# Fitting a minibinder to a bacterial GCN5-related N-acetyltransferase

The binder covers a mixed surface on this bacterial GCN5-related N-acetyltransferase: a basic loop near the N-terminus, a glycine-rich loop leading into a helix, and a neighboring helix lined with aromatic side chains.

Target sequence: MKMPPEPSKTRKKFSVHLLAQGDVKVFQELAHEVWPITYKDVLSKDQISYMLEMMYSKEALRQQQQDGCDLYLLQADKHSIGFLSLQHNKDNSGKTKVQKIYVLTEYQGTGAGRFLMNFAIEEAKKQGAAAVFLNVNRYNKALYFYEHFGFKNMFSEDNDIGKGYFMEDYVMEMPITSA

Starting minibinder, 67 residues: NKNDLTKEEIRELIYDAMGDDDDEDAKEFREETLEFSLKVKKKMPPSMSLEERLKIYRDIFQGFKEI

Co-folded model of the target and the binder:
């Protein structure tokens, strides 16, 4: 029998940090980095630009915080590598929506998104949510990852986001058990 | 089933698609991808062609990698 290799101690040190109201610059910068890559084969460049302005301008992000979205940064070894937005119990729904979840391309496939999703589920549990749900573009293969986490495709939506643009999504939901 | 891959062949495809990072989180994530792929494999009709199975496996790997 070969000697076992030295025990691996290498883990990226992931941490998640809640952003104070108005502290949105890094969140915005990460969105501008990830969106053109993530959506280049799904949305037109004009739609990407429109949606970045509509949803990720500093003014839009500040308004989203005021409207009840908690904005977070994911860090690995002091680098900001991803972001998360959660909205709890909107309109007395009893559910948490993952409004935004993204990891920079070079950190994808490393477990960073798994870490962020686990964090989101734990925050939803703390809030007493009955379920977590999210929208995912119908052509995004990440739906398999969400199925792995226990999300189920509940229905489809075509969301009019203005200027004649639509988002063609599945709405996926994962129940949370209090046990 | 000769129209499918073994567990170890699926693992090799995951390695090829998602890389060989020795980080513990990355290794665990590749194993989760394998476990999910095996669950999907169990649900595939026995008559499904190898080509169809490979497309499904590769779509799974792409979806997990993009996270």
């Amino acid at each position: 029998m070969k000697m076992p290799p030295e025990p691996s101690k290498t883990r990226k040190k992931f941490s998640v940090h809640l952003l104070a109201q108005g502290d949105v610059k890094v969140f915005q910068e990460l969105a501008h980095e990830v969106w053109p890559i993530t959506y280049k084969d799904v949305l037109s460049k004009d739609q990407i630009s429109y949606m970045l302005e509509m949803m990720y301008s500093k003014e839009a992000l500040r308004q989203q915080q005021q409207d009840g979205c908690d904005l977070y940064l994911l860090q690995a070894d002091k680098h900001s590598i991803g972001f998360l937005s959660l909205q709890h119990n909107k309109d007395n729904s009893g559910k948490t929506k993952v409004q935004k979840i993204y990891v920079l391309t070079e950190y994808q496939g490393t477990g960073a998104g798994r870490f962020l999703m686990n964090f989101a589920i734990e925050e939803a549990k703390k809030q007493g949510a009955a379920a977590v749900f999210l929208n995912v573009n119908r052509y995004n293969k990440a739906l398999y990852f969400y199925e792995h986490f226990g999300f189920k495709n509940m229905f489809s939506e075509d969301n009019d986001i203005g200027k004649g643009y639509f988002m063609e999504d599945y709405v996926m939901e994962m129940p949370i058990t209090s046990a | 089933n000769k129209n499918d891959l073994t567990k170890e062949e699926i693992r090799e495809l995951i390695y090829d698609a998602m890389g060989d990072d020795d980080d513990e989180d990355a290794k665990e994530f590749r194993e989760e991808t394998l476990e999910f792929s095996l669950k999907v494999k169990k649900k595939m009709p026995p008559s499904m062609s190898l080509e169809e199975r490979l497309k499904i496996y590769r779509d799974i790997f792409q979806g997990f990698k993009e996270i």

All structures and binding outcomes here are computed predictions, not assay results.

At the start, acidic residues in and just before the binder's second helix meet the target's Arg11, Lys12 and Arg114. The binder's Phe29 lies against the glycine-rich loop, while its Phe36, Ile60, Phe64 and Ile67 cover the aromatic helix. Each trial modifies the best design so far, called the working design.

## Trial 1: G63A

Set against the working design, the G63A variant is predicted to bind more weakly, so the change is dropped. Gly63, in the binder's third helix, only grazes the target's Lys141, Ala142 and Phe145. Alanine packs against Lys141 and Ala142, but Lys141 loses its salt bridge to binder Asp59 and its contact with binder Gln62. Binder Asp25 also parts from target Arg114. The added methyl may crowd a close approach between helices.

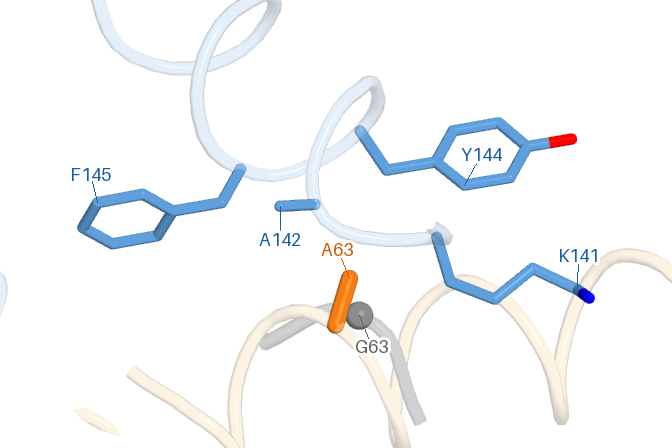
G63A beside target Lys141, Ala142 and Phe145, with the old side chain gray, the new one orange and target residues blue. Each close-up shows one of several predicted models, with close polar atoms joined by dashes; only those that persist from model to model count as bonds in the text.

## Trial 2: F36I

Predicted binding with F36I worsens, and phenylalanine stays. From the binder's second helix, Phe36 spans the target's Tyr144 and His148, whereas isoleucine reaches only His148. The salt bridge from binder Asp25 to target Arg114 also goes. A short, branched side chain probably cannot replace the ring's broad face.

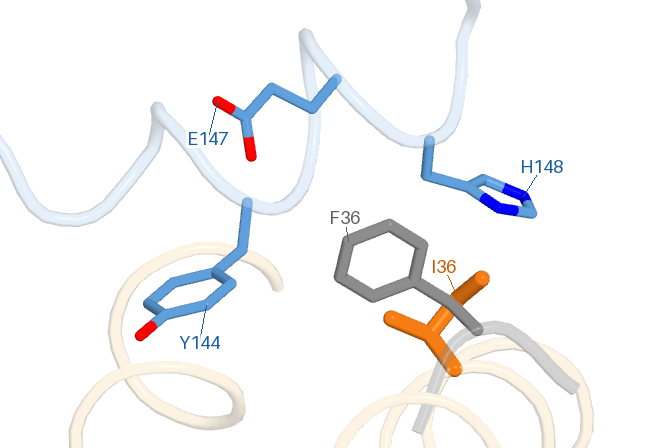
F36I with target Tyr144, Glu147 and His148.

## Trial 3: I60M

In the I60M variant, the modelled association is about as strong as in the working design, which keeps isoleucine. Either side chain at this third-helix position rests on target Tyr144, although with methionine binder Asp59 slips off that ring. The site seems to tolerate a different hydrophobic shape.

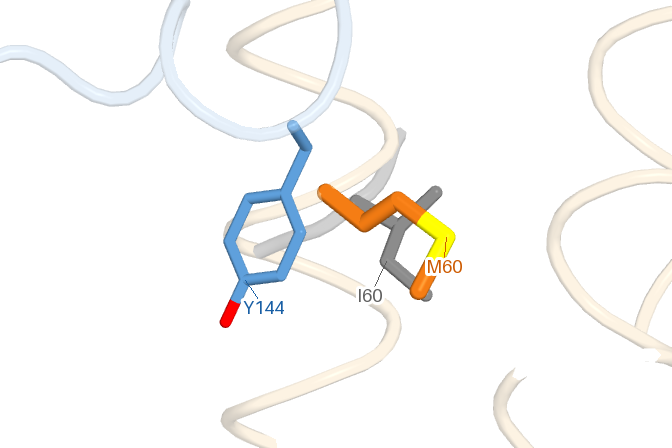
I60M with target Tyr144.

## Trial 4: M18R

Compared with the working design, M18R is expected to bind less tightly and is set aside. Met18, in the binder's first helix, hardly reaches target Gly109. Arginine packs there and hydrogen-bonds to the backbone. Meanwhile binder Asp23 trades its packing on target Arg11 and its bond to the Lys12 backbone for a salt bridge with Lys12, and binder Asp25 loses target Arg114. Disturbing this acidic stretch may cost more than the new bond returns.

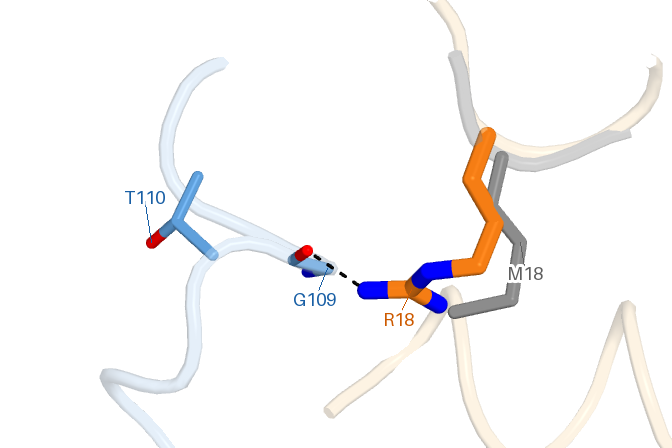
M18R with target Gly109 and Thr110.

## Trial 5: E28D + F36Y + F64V

Computed binding with E28D + F36Y + F64V worsens sharply, and none of the changes is kept. In the working design, binder Glu28 pairs with target Arg11 and Arg114. Binder Phe36 and Phe64 share target Tyr144 and His148, with Phe64 also touching Phe145. The variant cannot be placed reliably, so its contacts are unknown. Aspartate shortens the acid's reach, tyrosine adds a hydroxyl and valine removes a ring, but the blame cannot be divided among them.

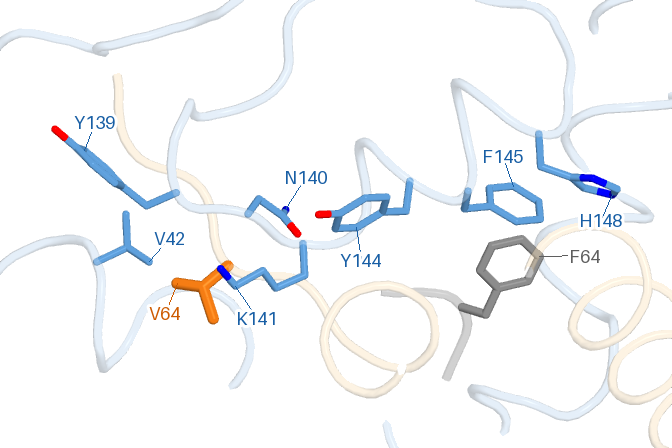
F64V, with the variant laid onto the earlier design's pose, near target Tyr144, Phe145 and His148.

## Trial 6: I67M

In the I67M variant, the predicted hold on the target is far stronger, and this becomes the working design. The binder's C-terminal isoleucine sits against target Gly113, Ala142, Phe145 and Tyr146. Methionine retains Gly113 and Phe145, reaches Ile101 on a target strand, and forms a main-chain hydrogen bond with Gly113. Binder Glu24 also picks up target Lys9. The longer, unbranched side chain plausibly reaches deeper while letting the terminal backbone settle.

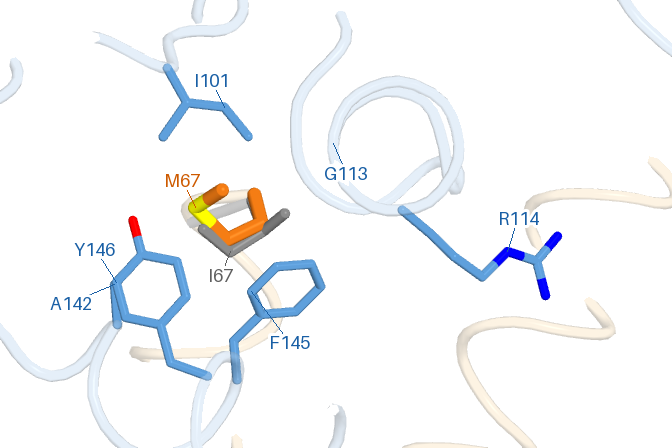
I67M among target Ile101, Gly113, Ala142, Phe145 and Tyr146.

## Trial 7: F29Y

Against the working design, F29Y is predicted to bind tighter, and it is carried forward. This second-helix ring keeps its contacts with target Gly109, Gly111, Arg114 and Phe145, and adds Thr110. Binder Met67 shifts its packing from target Gly113 to Tyr146. A polar-tipped ring may suit the exposed backbone of the glycine-rich loop, though no hydrogen bond from the hydroxyl appears.

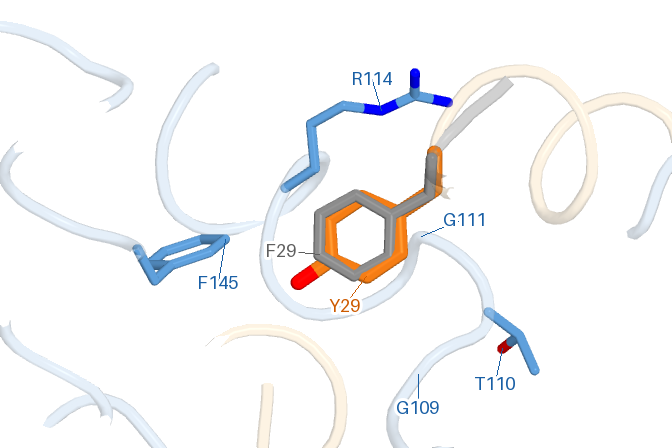
F29Y with target Gly109, Thr110, Gly111, Arg114 and Phe145.

## Trial 8: F36K

Modelled binding with F36K falls steeply, so the ring remains. Binder Phe36 now lies across target Tyr144, Glu147 and His148. Lysine might in principle pair with the glutamate, but the variant finds no dependable placement. Taken with F36I, this suggests that the site favors aromatic packing.

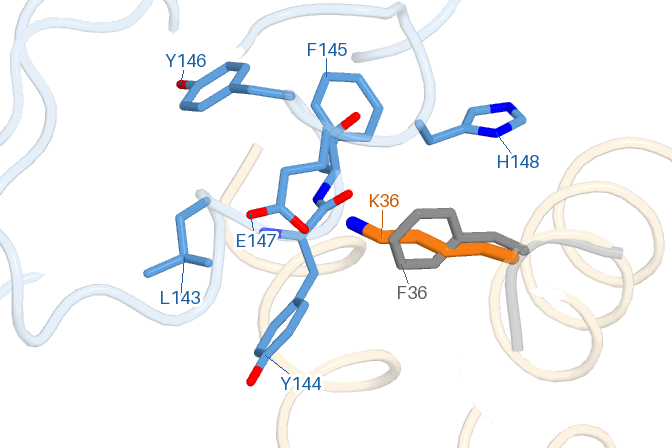
F36K, superimposed on the earlier design's pose, near target Tyr144, Glu147 and His148.

## Trial 9: I60K

In the I60K variant, the computed association is far weaker than in the working design, and the change is discarded. Lysine still touches target Tyr144 and adds a salt bridge to Glu147, but the binder shifts. Its Tyr29, Asp59 and Met67 lose target Thr110, Tyr144 and Tyr146, respectively. Since methionine is tolerated here, the charge is a likelier culprit than the length.

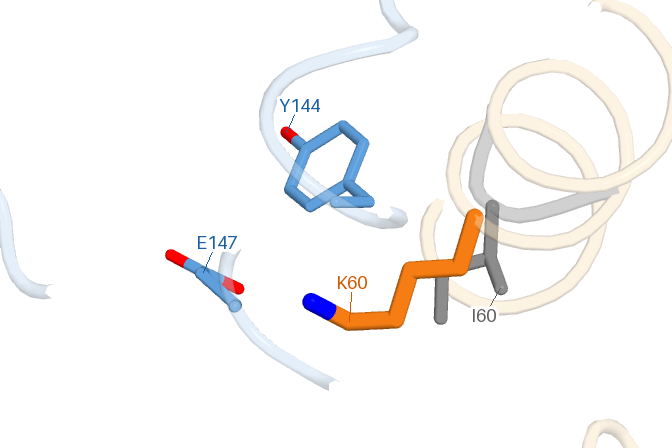
I60K with target Tyr144 and Glu147.

## Trial 10: E66L

Relative to the working design, E66L is predicted to bind more weakly and is not kept. At the end of the binder's third helix, leucine preserves glutamate's backbone hydrogen bond to target Gln108 and adds packing on Lys141 and Ala142. Neighboring Met67, however, loses target Tyr146. That loss may matter, but the contacts do not clearly explain the result.

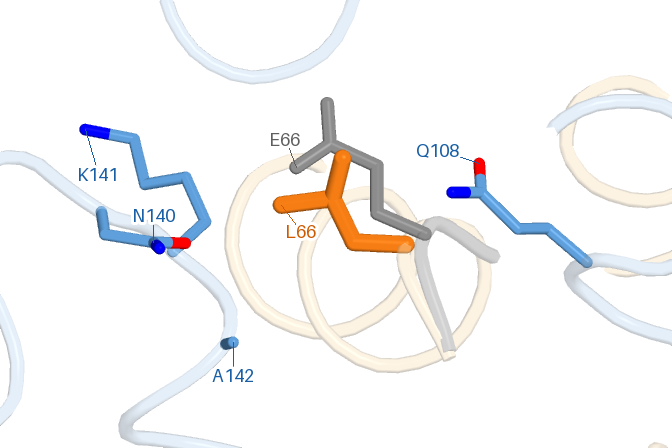
E66L with target Gln108, Lys141 and Ala142.

## Trial 11: D23Q + D59S + M67K

Expected binding with D23Q + D59S + M67K worsens greatly, leaving the working design unchanged. Beforehand, binder Asp23 bonds to the backbone of target Lys12, binder Asp59 pairs with target Lys141, and binder Met67 nestles among target Ile101, Ala142, Phe145 and Tyr146. No trustworthy complex emerges for the variant. Burying lysine in that hydrophobic pocket is a plausible cost, although this trial does not isolate it.

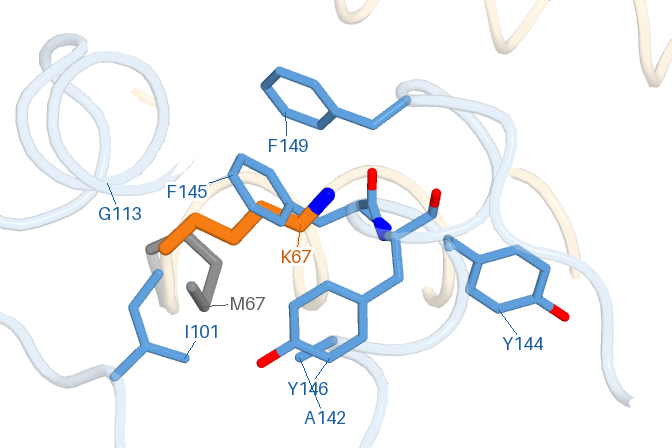
M67K, with the variant overlaid on the earlier design's pose, among target Ile101, Ala142, Phe145 and Tyr146.

## Trial 12: D23S

In the D23S variant, the predicted interaction is weaker than in the working design, so aspartate stays. In the loop before the binder's second helix, Asp23 hydrogen-bonds to the backbone of target Lys12, while serine merely brushes Ser8 and Thr10. Binder Glu24 and Ala26 lose their main-chain bonds to target Thr10 and Thr110, and binder Asp25 loses its salt bridge with target Arg114. Asp23 appears to hold this whole segment in register.

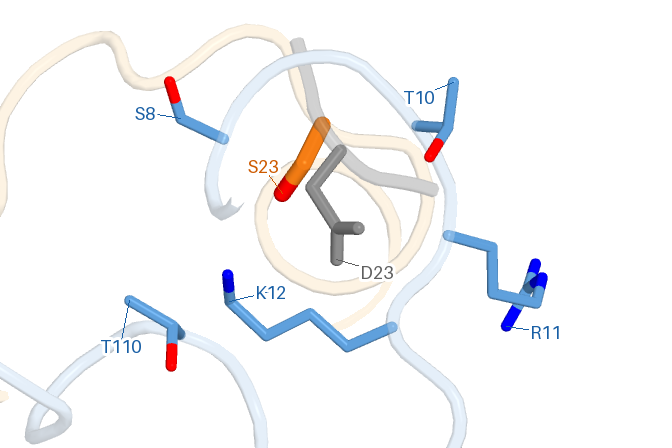
D23S with target Ser8, Thr10, Arg11 and Lys12.

## Trial 13: D22E + D25N + E66D

Compared with the working design, D22E + D25N + E66D is modelled to bind tighter, and all three changes are adopted. Binder loop residue 22 only skims target Thr10 in either form. In the second helix, Asn25 gives up aspartate's salt bridges with target Arg11 and Arg114. It still packs on Arg11 and Phe14, and now hydrogen-bonds to Arg11 and the Lys12 backbone.

Binder Asp66 loses the backbone bond to target Gln108, while binder Asp23 gains packing on target Arg11 and Lys12. A closer fit along the basic loop may explain the gain, but no single change can take the credit.

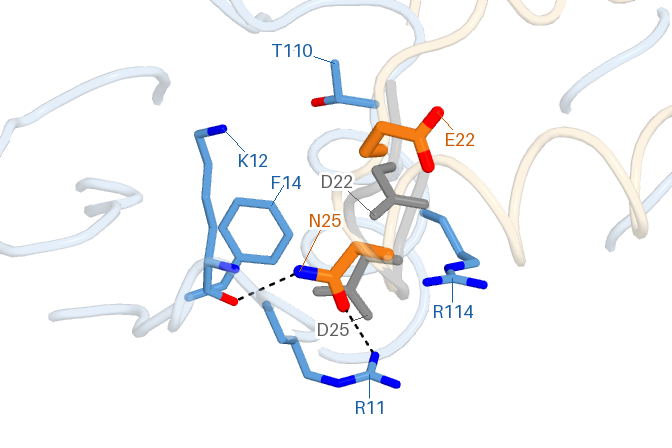
D25N and D22E with target Arg11, Lys12, Phe14 and Arg114.

## Trial 14: D23A

Computed binding with D23A declines, and the change is dropped. Alanine gives up aspartate's packing on target Arg11 and Lys12 and its bond to the Lys12 backbone, leaving a glancing contact with Thr10. Binder Asn25 loses its hydrogen bond to target Arg11 and its packing on Phe14, and binder Ala26 loses its main-chain bond to target Thr110. As with serine, the damage spreads to the neighbors, supporting an anchoring role for Asp23.

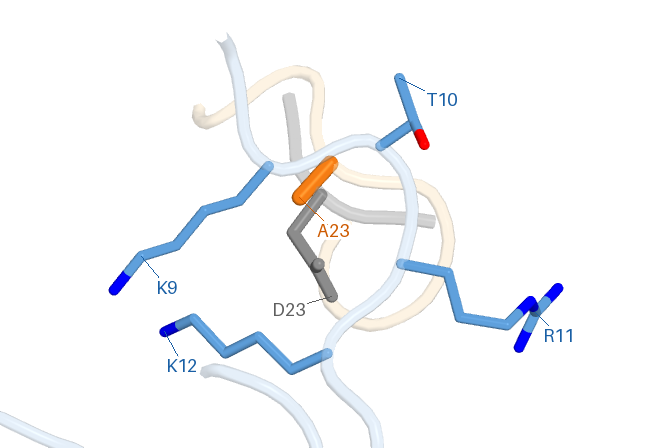
D23A with target Thr10, Arg11 and Lys12.

## Trial 15: Y29S

In the Y29S variant, the predicted grip is weaker than in the working design, so tyrosine is retained. The ring covers target Gly109 through Gly111, Arg114 and Phe145, whereas serine scarcely reaches Gly111. Binder Met67 swaps its packing on target Tyr146 back to Gly113. A hydroxyl without the ring apparently leaves too much of this surface uncovered.

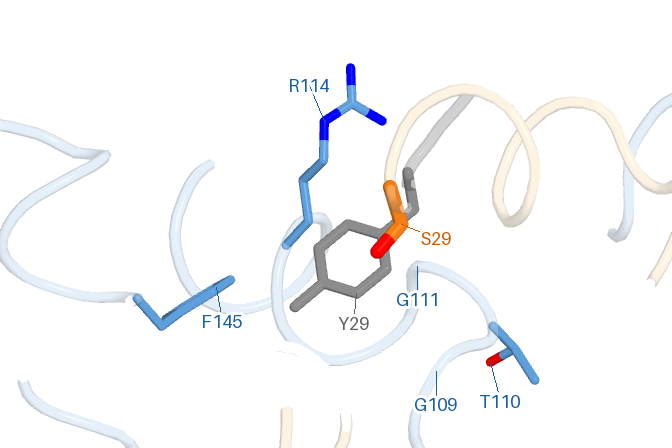
Y29S with target Gly109, Thr110, Gly111, Arg114 and Phe145.

## Final design: D22E + D25N + F29Y + E66D + I67M

The best design comes from trial 13. It has a confidently modelled interface and is predicted to bind far better than the starting minibinder.

Final sequence: NKNDLTKEEIRELIYDAMGDDEDENAKEYREETLEFSLKVKKKMPPSMSLEERLKIYRDIFQGFKDM

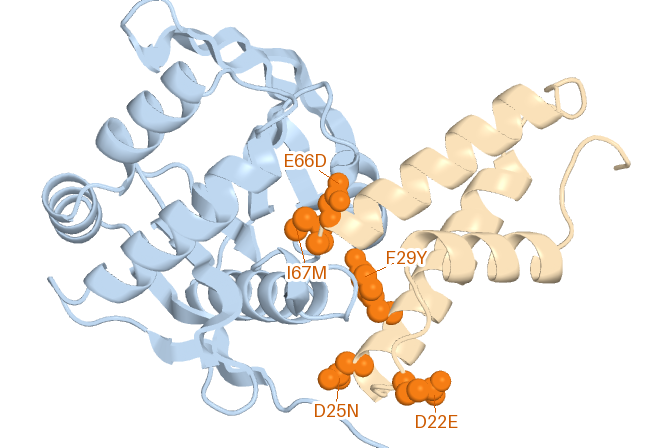
The whole final complex, with the target pale blue, the binder pale orange and side chains that differ from the start as orange spheres.

## What this target wants from a binder

Over the target's aromatic helix and glycine-rich loop, the predictions favor well-fitted hydrophobic and aromatic side chains. The largest predicted gain comes from methionine at binder position 67, reaching target Ile101. Binder position 29 wants a ring, preferably tyrosine, and position 36 prefers phenylalanine to isoleucine or lysine. Position 60 accepts isoleucine or methionine. Binder Phe64 also packs in this patch, though it is never changed alone.

Along the basic loop, the predictions favor precise hydrogen bonding over maximal negative charge. Binder Asp23 appears to anchor the segment, and Asn25 fits well, at least alongside Glu22 and Asp66. The binder's Glu28 and Glu32 supply salt bridges to target Arg114, with Glu28 also reaching Arg11.

The predictions disfavor lysine at binder positions 36 and 60, and small side chains at 23 and 29. They also disfavor Arg18, Ala63 and Leu66 in the binder, each of which gains local contacts while established ones disappear elsewhere. A new contact is best judged by what happens across the whole interface.